Mutations in a nanobody against a response regulator

The starting design was a nanobody of 125 residues, modelled against the helices and adjoining loops of its target, a response regulator transcription factor from Actinomycetes. All structures here were predicted, and all outcomes were computed from them rather than measured.

The target sequence: MTTGTTRPSPSAHSTHAAYVAVAPQTLGRLRLLTVGSVELNLDGMAVRIAGRGVHMAPKEFELLAVLMQNAGRLLTRRQLLDAVWGEDYPDRNKTLDVHIRRLRRHLEVDPDAYARMRTVRGLGYVFDIAD

The starting nanobody: DVQLVESGGGLVQPGGSLRLSCAASGFTSRFVSMGWFRQAPGKEREFIGAIRTISGNTYYAISERGRFTISRDNSKNTLYLQMNSLRPEDTAVYYCAADDGFRPDIRDPSDYAYWGQGTLVTVSS

Folding the sequences together gives this model.
Amino acid sequence: MTTGTTRPSPSAHSTHAAYVAVAPQTLGRLRLLTVGSVELNLDGMAVRIAGRGVHMAPKEFELLAVLMQNAGRLLTRRQLLDAVWGEDYPDRNKTLDVHIRRLRRHLEVDPDAYARMRTVRGLGYVFDIAD
Amino acid sequence: DVQLVESGGGLVQPGGSLRLSCAASGFTSRFVSMGWFRQAPGKEREFIGAIRTISGNTYYAISERGRFTISRDNSKNTLYLQMNSLRPEDTAVYYCAADDGFRPDIRDPSDYAYWGQGTLVTVSS
Repeated sequence: MTTGTTRPSPSAHSTHAAYVAVAPQTLGRLRLLTVGSVELNLDGMAVRIAGRGVHMAPKEFELLAVLMQNAGRLLTRRQLLDAVWGEDYPDRNKTLDVHIRRLRRHLEVDPDAYARMRTVRGLGYVFDIAD
Repeated sequence: DVQLVESGGGLVQPGGSLRLSCAASGFTSRFVSMGWFRQAPGKEREFIGAIRTISGNTYYAISERGRFTISRDNSKNTLYLQMNSLRPEDTAVYYCAADDGFRPDIRDPSDYAYWGQGTLVTVSS
């Protein structure tokens, strides 16, 4: 569910966040974003999948972070290109497709992690938040 | 604590220029996005432009393309807004904002967790 929130940010109160995004957990000085077995260290730009450290290129990390922080929400191709590569970045050069394939290759170490990355044909991608 | 402090506002003639600064302090290495918004009396807060700190990608409101430029000095934790060819309708309080999340829409003010108190820009002859 997406409401086009026009809530004043930032209210003098730190309330009114009716967002559906997955919030990072703060452990000491680290912010960890976790969906299933996939864990991102947002401060170190580091990834663990099923407990194993995984090296990702910066654009792969950014793409995964956007998808995971919005897990369960369909993100369109235009939204992902805009968020990671910038406004007006063309969709004709297969950049997004290549990076999604690279992400899937990283996720293959855990079948449950791999299954979370879903293509919604003609529209975009969802990183499932699943049970 | 994160703090954002805008400066550089003031009175300027139409056609003039101003450079706004936003000094950031606290856990600023966590910022993923920084942006500028403005609010004229009786109007809603309006997106001007933003930058993704990791990539350096910039984003601008369509109406402001070509007149305004956003830049960031990482060594000083400072975000800048260069405004040229100012018009009376640019009169507003200008706000600096930042967020530490990977949001899909950098243009939405509700997606920014940290805000400054604003600096007034008045464009009048």

I number residues sequentially along each chain, without an antibody scheme. From CDR3, the binder's Phe102 lay against target Leu42, Glu62, Ala65 and Val66, while its Asp100 paired with target Arg31. CDR2 made hydrogen bonds to the target's backbone between Asp82 and Trp85. Nearby, binder Arg107 and framework Arg65 formed salt bridges with an acidic patch made of target Asp82, Glu87 and Asp88. CDR1 met the target's loops around Arg31 and Asp43. Each variant was built on the best design so far, which I call the incumbent, and compared with it.

1. The first variant put serine in place of Arg30 in CDR1. The arginine had formed a salt bridge with target Asp43 and a hydrogen bond to the backbone of target Arg29, while lying against target Arg31. Predicted affinity roughly matched that of the incumbent, which stayed. Serine still touched target Arg31 and made a backbone hydrogen bond to it. Relief from having positive charges side by side may have offset the lost salt bridge.

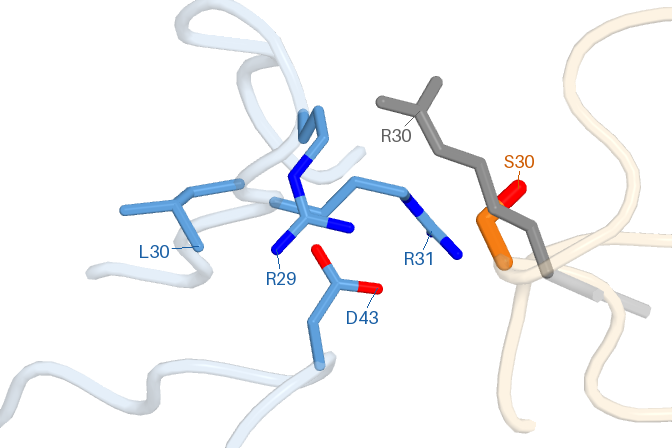
Serine in place of binder Arg30, with the old side chain gray, the new one orange, and target Arg29, Leu30, Arg31 and Asp43 blue. In every panel, a dashed line is a polar contact in that particular model; the text counts only contacts that most of the models share.

2. Next came leucine in place of Arg52, a CDR2 residue that had hydrogen-bonded to the backbone of target Ala83. Within the binding region, this mutation was predicted to disfavor binding strongly, and it was dropped. The nanobody could no longer be placed reliably on the target. A leucine side chain cannot donate a hydrogen bond, which may have been part of the trouble.

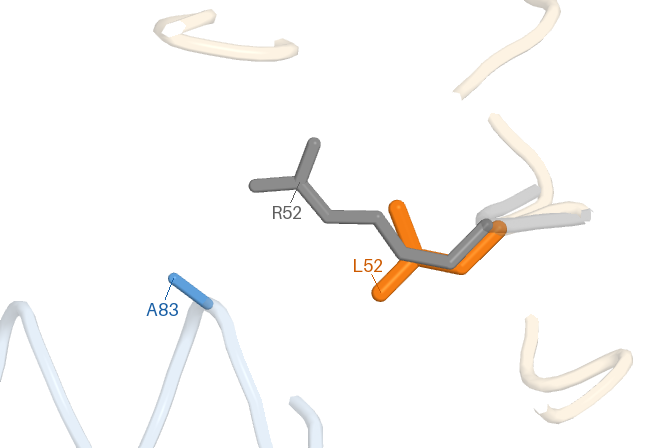
Leucine in place of binder Arg52, laid onto the earlier pose beside target Ala83.

3. Lysine in place of Arg52 changed the same contact with target Ala83 while keeping the positive charge. Applied to the incumbent, it heavily disfavored predicted binding, so arginine stayed. Again no trustworthy arrangement of the complex emerged. I infer that charge alone was insufficient, and that the site needed the reach or hydrogen-bonding geometry of arginine's guanidinium group.

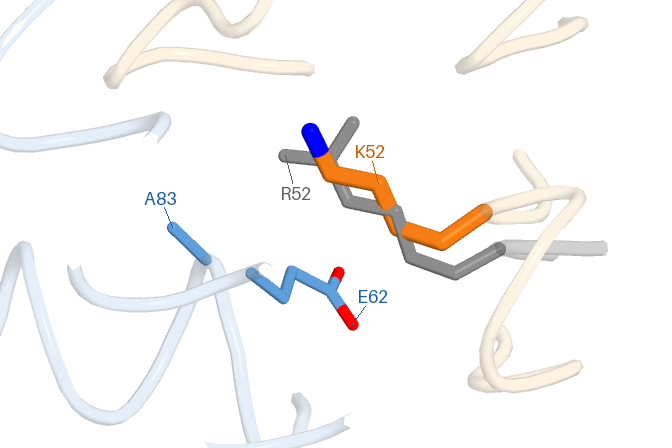
Lysine in place of binder Arg52, with target Glu62 and Ala83.

4. This variant had serine in place of Ala113, a CDR3 residue with no consistent contact with the target. Introduced into the binder, it improved the predicted affinity, and the variant became the incumbent. Serine made no lasting contact either, so the contacts did not explain the gain. An indirect effect on the loop's shape was one possibility.

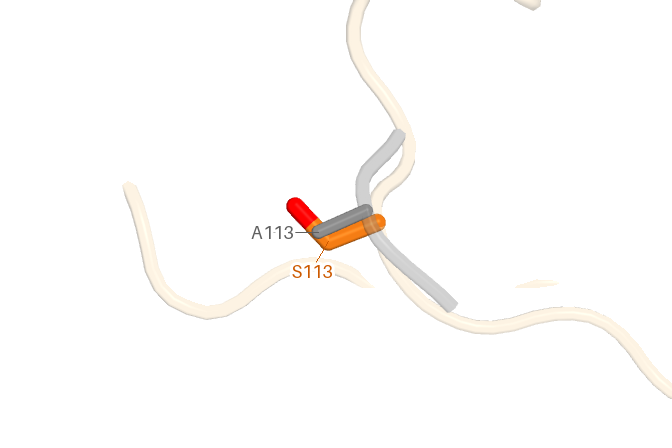
Serine in place of binder Ala113, with no target residue close enough to draw.

5. Serine in place of Arg30 returned, together with leucine in place of Pro104 in CDR3. The arginine had engaged target Arg29, Arg31 and Asp43, and the proline had rested on target Asn70 and Leu75. For the modelled complex, this was an affinity-enhancing change, and both mutations were carried forward. The binder repositioned, with its Leu104 against target Leu75 and Gln79, its Ser30 hydrogen-bonded to target Arg31 and Asp43, and its Phe102 now reaching target Phe61. Binder Asp100 lost its salt bridge to target Arg31, and binder Phe102 its backbone hydrogen bond to target Asn70. Since Ser30 had been neutral earlier, better hydrophobic packing by leucine seemed plausible, but leucine was never added alone.

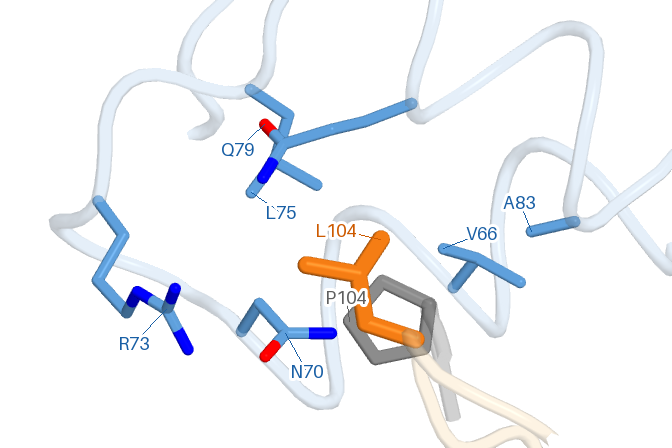
Leucine in place of binder Pro104, with the old binder laid onto the new pose near target Asn70, Leu75 and Gln79.

6. Here CDR3 received glutamate in place of Ser110 and asparagine in place of Asp111. Neither original residue had been in regular contact with the target. I'd call the pair neutral for predicted binding, and the incumbent stood. The binder moved and its Asp100 regained the salt bridge to target Arg31, but the new side chains stayed out of the interface, which probably explained their small influence.

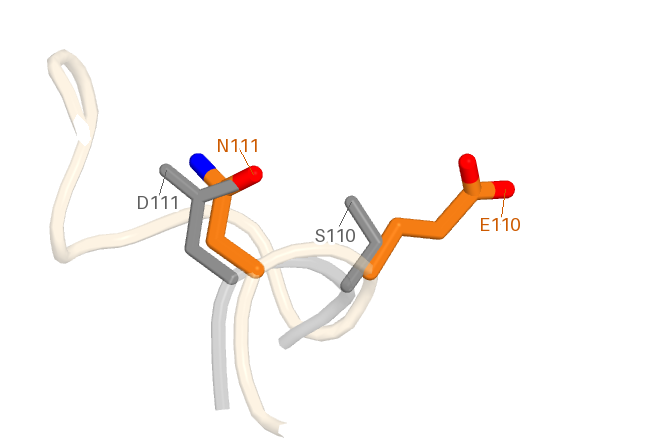
Glutamate in place of binder Ser110 and asparagine in place of Asp111, with no target residue within drawing range.

7. The next variant combined tyrosine in place of Ile54, in CDR2, with histidine in place of Leu104. The isoleucine had leaned on target Met45, and the leucine on target Leu75 and Gln79. Predicted affinity decreased sharply relative to the incumbent, and neither mutation was kept. In an altered pose, tyrosine only grazed target Glu62, while histidine hydrogen-bonded to target Asn70 and lay against target Arg73 and Leu75. Either ring might have fitted poorly, and the new hydrogen bond did not save the pair.

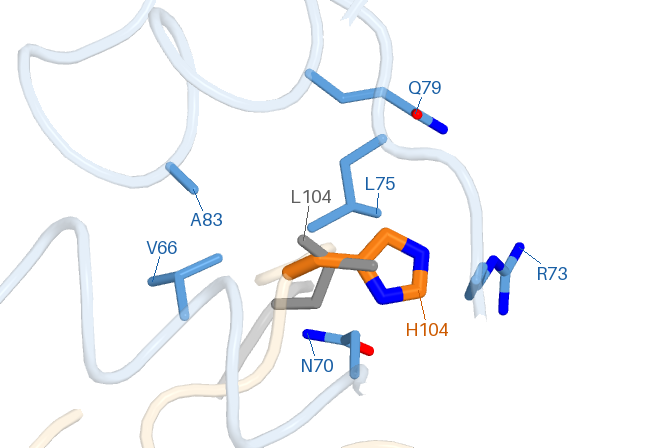
Histidine in place of binder Leu104, among target residues including Asn70, Arg73, Leu75 and Gln79.

8. Glutamate in place of Ser110 then appeared alone, where serine had had no stable partner on the target. This mutation within CDR3 had a neutral influence on predicted binding and was not retained. The binder settled differently, and the glutamate just brushed target Arg7. Although the charges were complementary, so marginal a contact probably offered little.

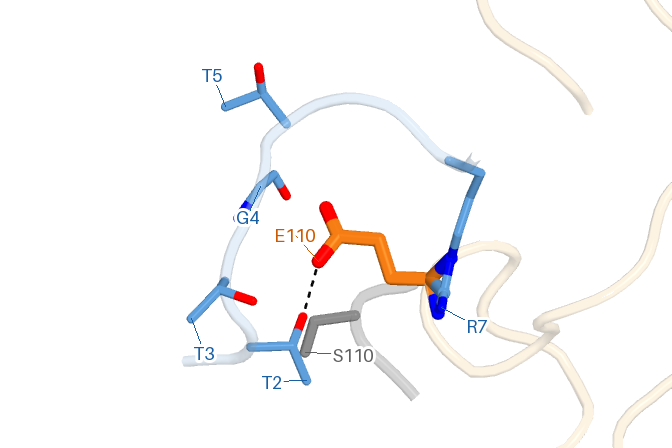
Glutamate in place of binder Ser110, near target Thr2, Thr3, Gly4, Thr5 and Arg7.

9. Leucine in place of Gly101, in CDR3, came with glutamate in place of Ser110. The glycine had lightly touched target Arg31 and Gln69, while the serine had no regular contact. Applied to the incumbent, the pair disfavored predicted binding and was set aside. Leucine pressed against target Gln69, glutamate found no partner, and the binder shifted. Because glutamate alone had been neutral, leucine was the likelier cause, perhaps by crowding the loop or restricting a backbone shape that glycine allowed.

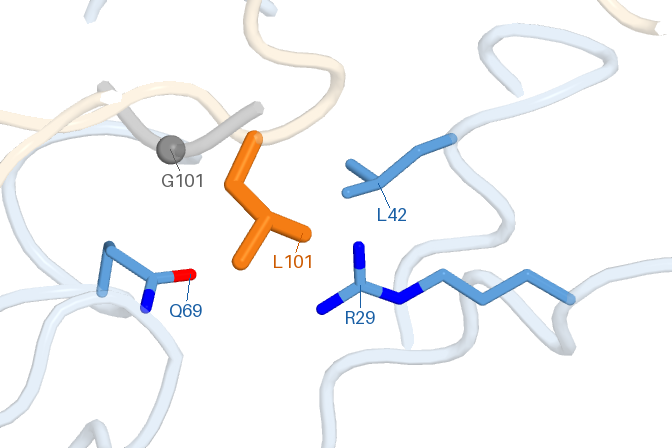
Leucine in place of binder Gly101, with target Arg29, Leu42 and Gln69.

10. This variant put glycine in place of Arg103, a CDR3 residue that had made only glancing contact with target Gln69 and Ala83. Introduced into the binder, it severely compromised the predicted affinity, so arginine remained. Glycine skimmed target Gln69 in a changed pose, and binder Asp100 recovered its salt bridge with target Arg31. These contacts did not account for so large a loss. Glycine may have loosened the loop between binder Phe102 and Leu104, or the positive charge may have mattered near an acidic surface.

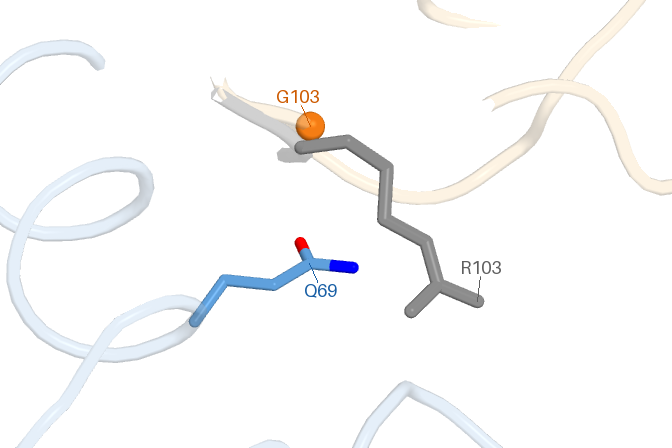
Glycine in place of binder Arg103, beside target Gln69.

11. Leucine in place of Gly101 was now paired with asparagine in place of Asp111. The glycine had sat at the fringe of target Arg31 and Gln69, and the aspartate had no persistent contact. For the modelled complex, this was an affinity-reducing change, and the incumbent held. Leucine again met target Gln69, while asparagine stayed clear of the target. A similar loss with a different companion mutation strengthened the case against leucine here.

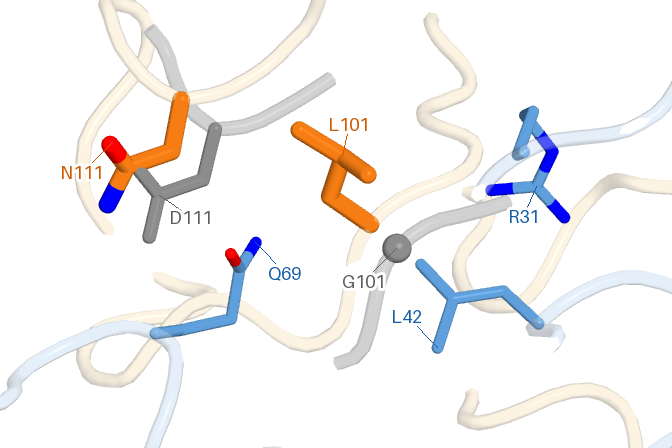
Leucine in place of binder Gly101 and asparagine in place of Asp111, with target Arg31, Leu42 and Gln69.

12. In CDR2 came lysine in place of Thr58, which had been in faint contact with target Glu87. I'd call this one neutral for predicted binding, and it was not adopted. The pose changed, yet lysine also did no more than graze target Glu87. It formed no salt bridge, which suggested that simply placing a positive charge near the acidic patch was not enough.

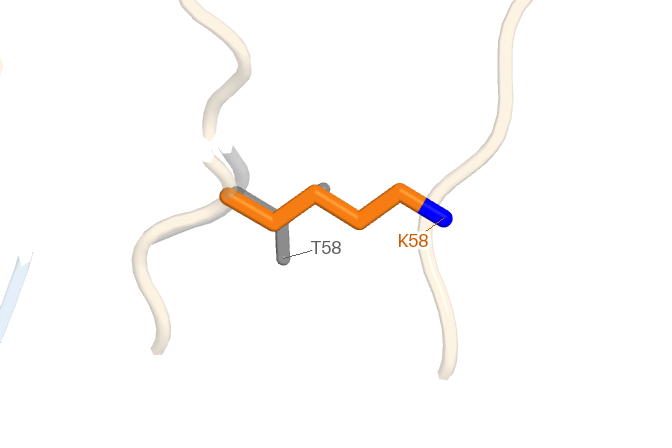
Lysine in place of binder Thr58, with no target residue near enough to show.

13. The neighboring position received arginine in place of Tyr59. The tyrosine had lain across target Asp82, Gly86 and Glu87 and hydrogen-bonded to the backbone of that aspartate. Predicted affinity fell far below the incumbent's, and tyrosine stayed. No dependable pose was found. Arginine's charge suited the acidic surroundings, but apparently could not replace a flat ring with a well-placed hydroxyl.

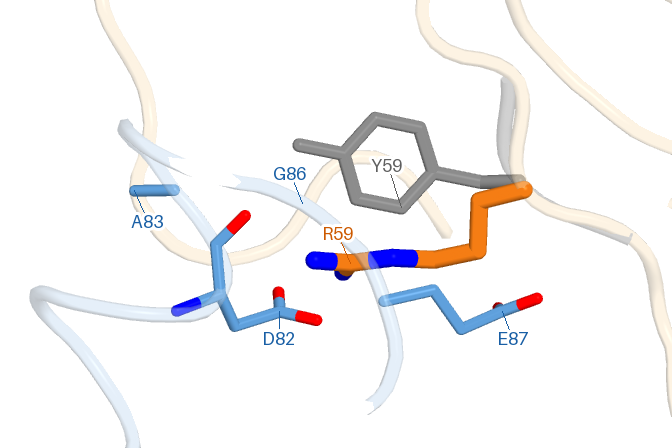
Arginine in place of binder Tyr59, laid onto the earlier pose with target Asp82, Ala83, Gly86 and Glu87.

14. This variant carried lysine in place of Asn57 and proline in place of Tyr114. The CDR2 asparagine had hydrogen-bonded to the backbone of target Trp85 and rested on target Gly86, whereas the CDR3 tyrosine had no settled contact. Within the binding loops, these mutations were predicted to disfavor binding greatly, and both were discarded. The binder's placement became uncertain. Lysine may have broken a short-range backbone contact, or proline may have distorted the base of CDR3, and the variant could not separate the two.

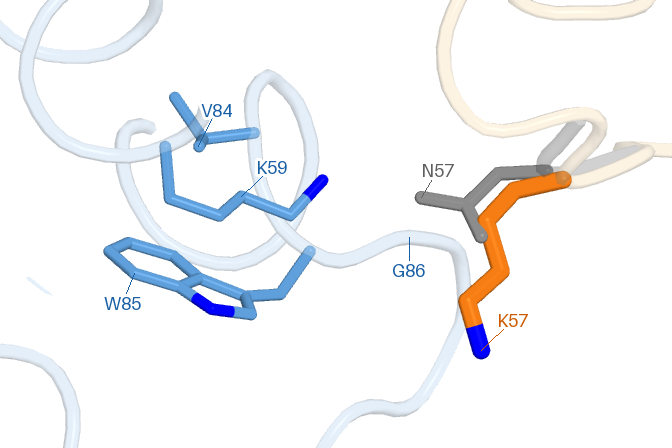
Lysine in place of binder Asn57, laid onto the earlier pose with target Lys59, Val84, Trp85 and Gly86.

15. Next was threonine in place of Ile54, the residue resting against target Met45. Applied to the incumbent, it favored predicted binding and was carried forward. Threonine exchanged the methionine contact for a hydrogen bond to target Glu62. Branched like isoleucine but smaller and bearing a hydroxyl, it probably fitted the same space while giving the carboxylate a partner. The tyrosine tried earlier also had a hydroxyl, but on a much longer side chain.

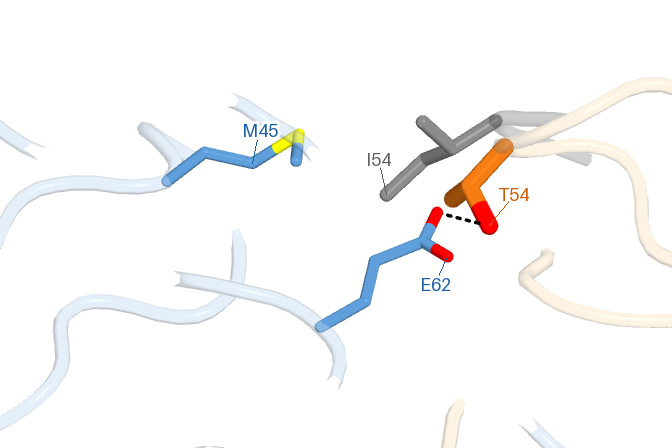
Threonine in place of binder Ile54, with target Met45 and Glu62.

16. Serine in place of Gly101 came with phenylalanine in place of Leu104. The glycine had brushed target Arg31 and Gln69, and the leucine had sat against target Leu75 and Gln79. Introduced into the binder, the pair compromised the predicted affinity and was dropped. Serine kept glycine's light contacts, and phenylalanine added target Asn70 and Arg73 to leucine's. However, hydrogen bonds were lost between binder Ser30 and target Asp43, and between the backbone of binder Phe102 and target Gln69. Extra bulk at either position may have disturbed the fit elsewhere.

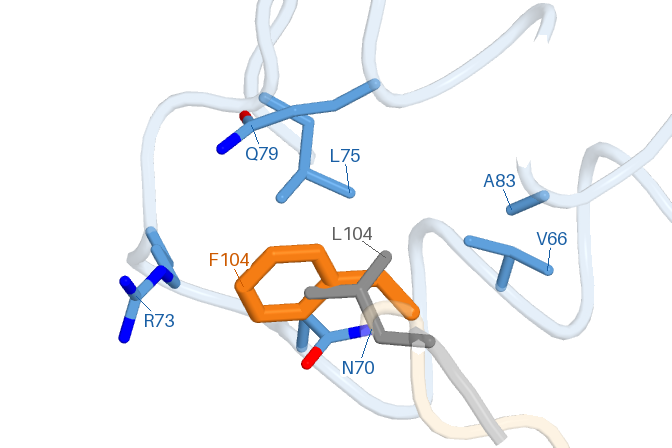
Phenylalanine in place of binder Leu104, with nearby target residues including Asn70, Arg73, Leu75 and Gln79.

17. Glutamate in place of Ser110 was tried on the updated incumbent, whose serine still lacked a regular target contact. For the modelled complex, it was an affinity-neutral change, and serine stayed. Glutamate had no lasting partner, although binder Phe27 gained a contact with target Gly28. The position seemed tolerant because it lay outside the main interface.

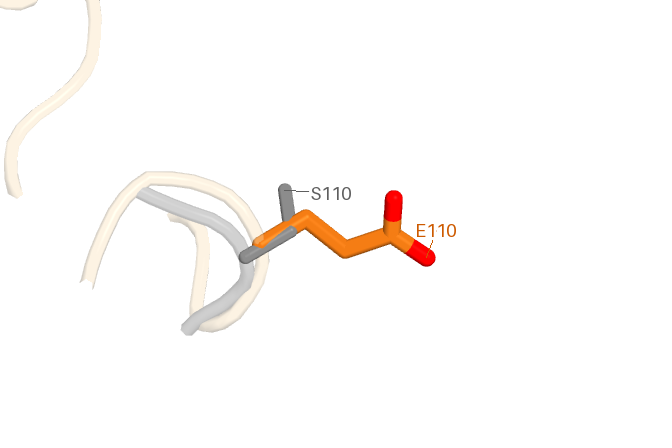
Glutamate in place of binder Ser110, with no target residue close enough to include.

18. This variant had tryptophan in place of Arg52 and aspartate in place of Phe102. The arginine had bonded to the backbone of target Ala83. The phenylalanine had nestled among target Leu42, Phe61, Glu62, Ala65 and Val66, with its backbone hydrogen-bonded to target Gln69. I'd call the pair a heavy loser for predicted binding, and it was rejected. No credible pose remained. Aspartate would plausibly be ill suited to a largely hydrophobic site beside a glutamate, but replacing binder Arg52 had already been very costly alone, so aspartate's share was unknown.

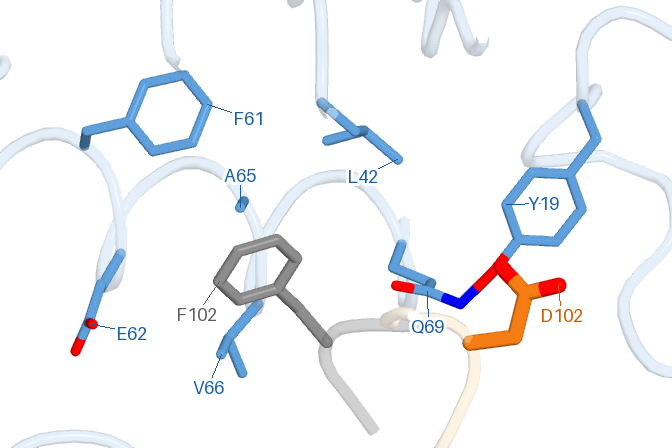
Aspartate in place of binder Phe102, laid onto the earlier pose among target residues including Leu42, Phe61, Glu62, Ala65 and Val66.

The best design overall was variant 15, with serine in place of Arg30, threonine in place of Ile54, leucine in place of Pro104 and serine in place of Ala113. Its interface was modelled with confidence, and its predicted binding was far better than that of the starting design.

Its sequence: DVQLVESGGGLVQPGGSLRLSCAASGFTSSFVSMGWFRQAPGKEREFIGAIRTTSGNTYYAISERGRFTISRDNSKNTLYLQMNSLRPEDTAVYYCAADDGFRLDIRDPSDYSYWGQGTLVTVSS

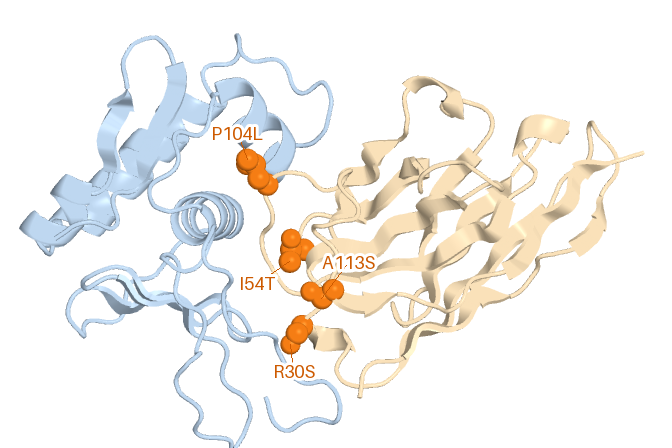
The whole final complex, with the target pale blue, the binder pale orange, and the side chains that differ from the start as orange spheres.

What did this target want from a binder? The predictions favored hydrogen bonds to the target's backbone from Asp82 to Trp85, supplied by binder Arg52, Asn57 and Tyr59, with the clearest evidence for the arginine and tyrosine. In CDR3 they favored keeping Gly101 and Arg103, in a loop that set the aromatic Phe102 on the hydrophobic surface around target Leu42 and Val66, and the aliphatic Leu104 against target Leu75. Binder Arg65 and Arg107 paired with the acidic patch, and binder Asp100 with target Arg29, though none of the three was mutated.

Small hydroxyl side chains suited the remaining sites. Binder Thr54, facing target Glu62, improved predicted binding by itself, as did binder Ser113 without an evident contact, while binder Ser30 was neutral alone. The predictions argued against leucine or even lysine at binder position 52, arginine at 59, leucine at 101 and glycine at 103. Rings at 54 or 104, lysine at 57, serine at 101, aspartate at 102 and proline at 114 were suspect, but appeared only in paired mutations. Changing the charge at binder positions 58, 110 and 111 brought no predicted gain.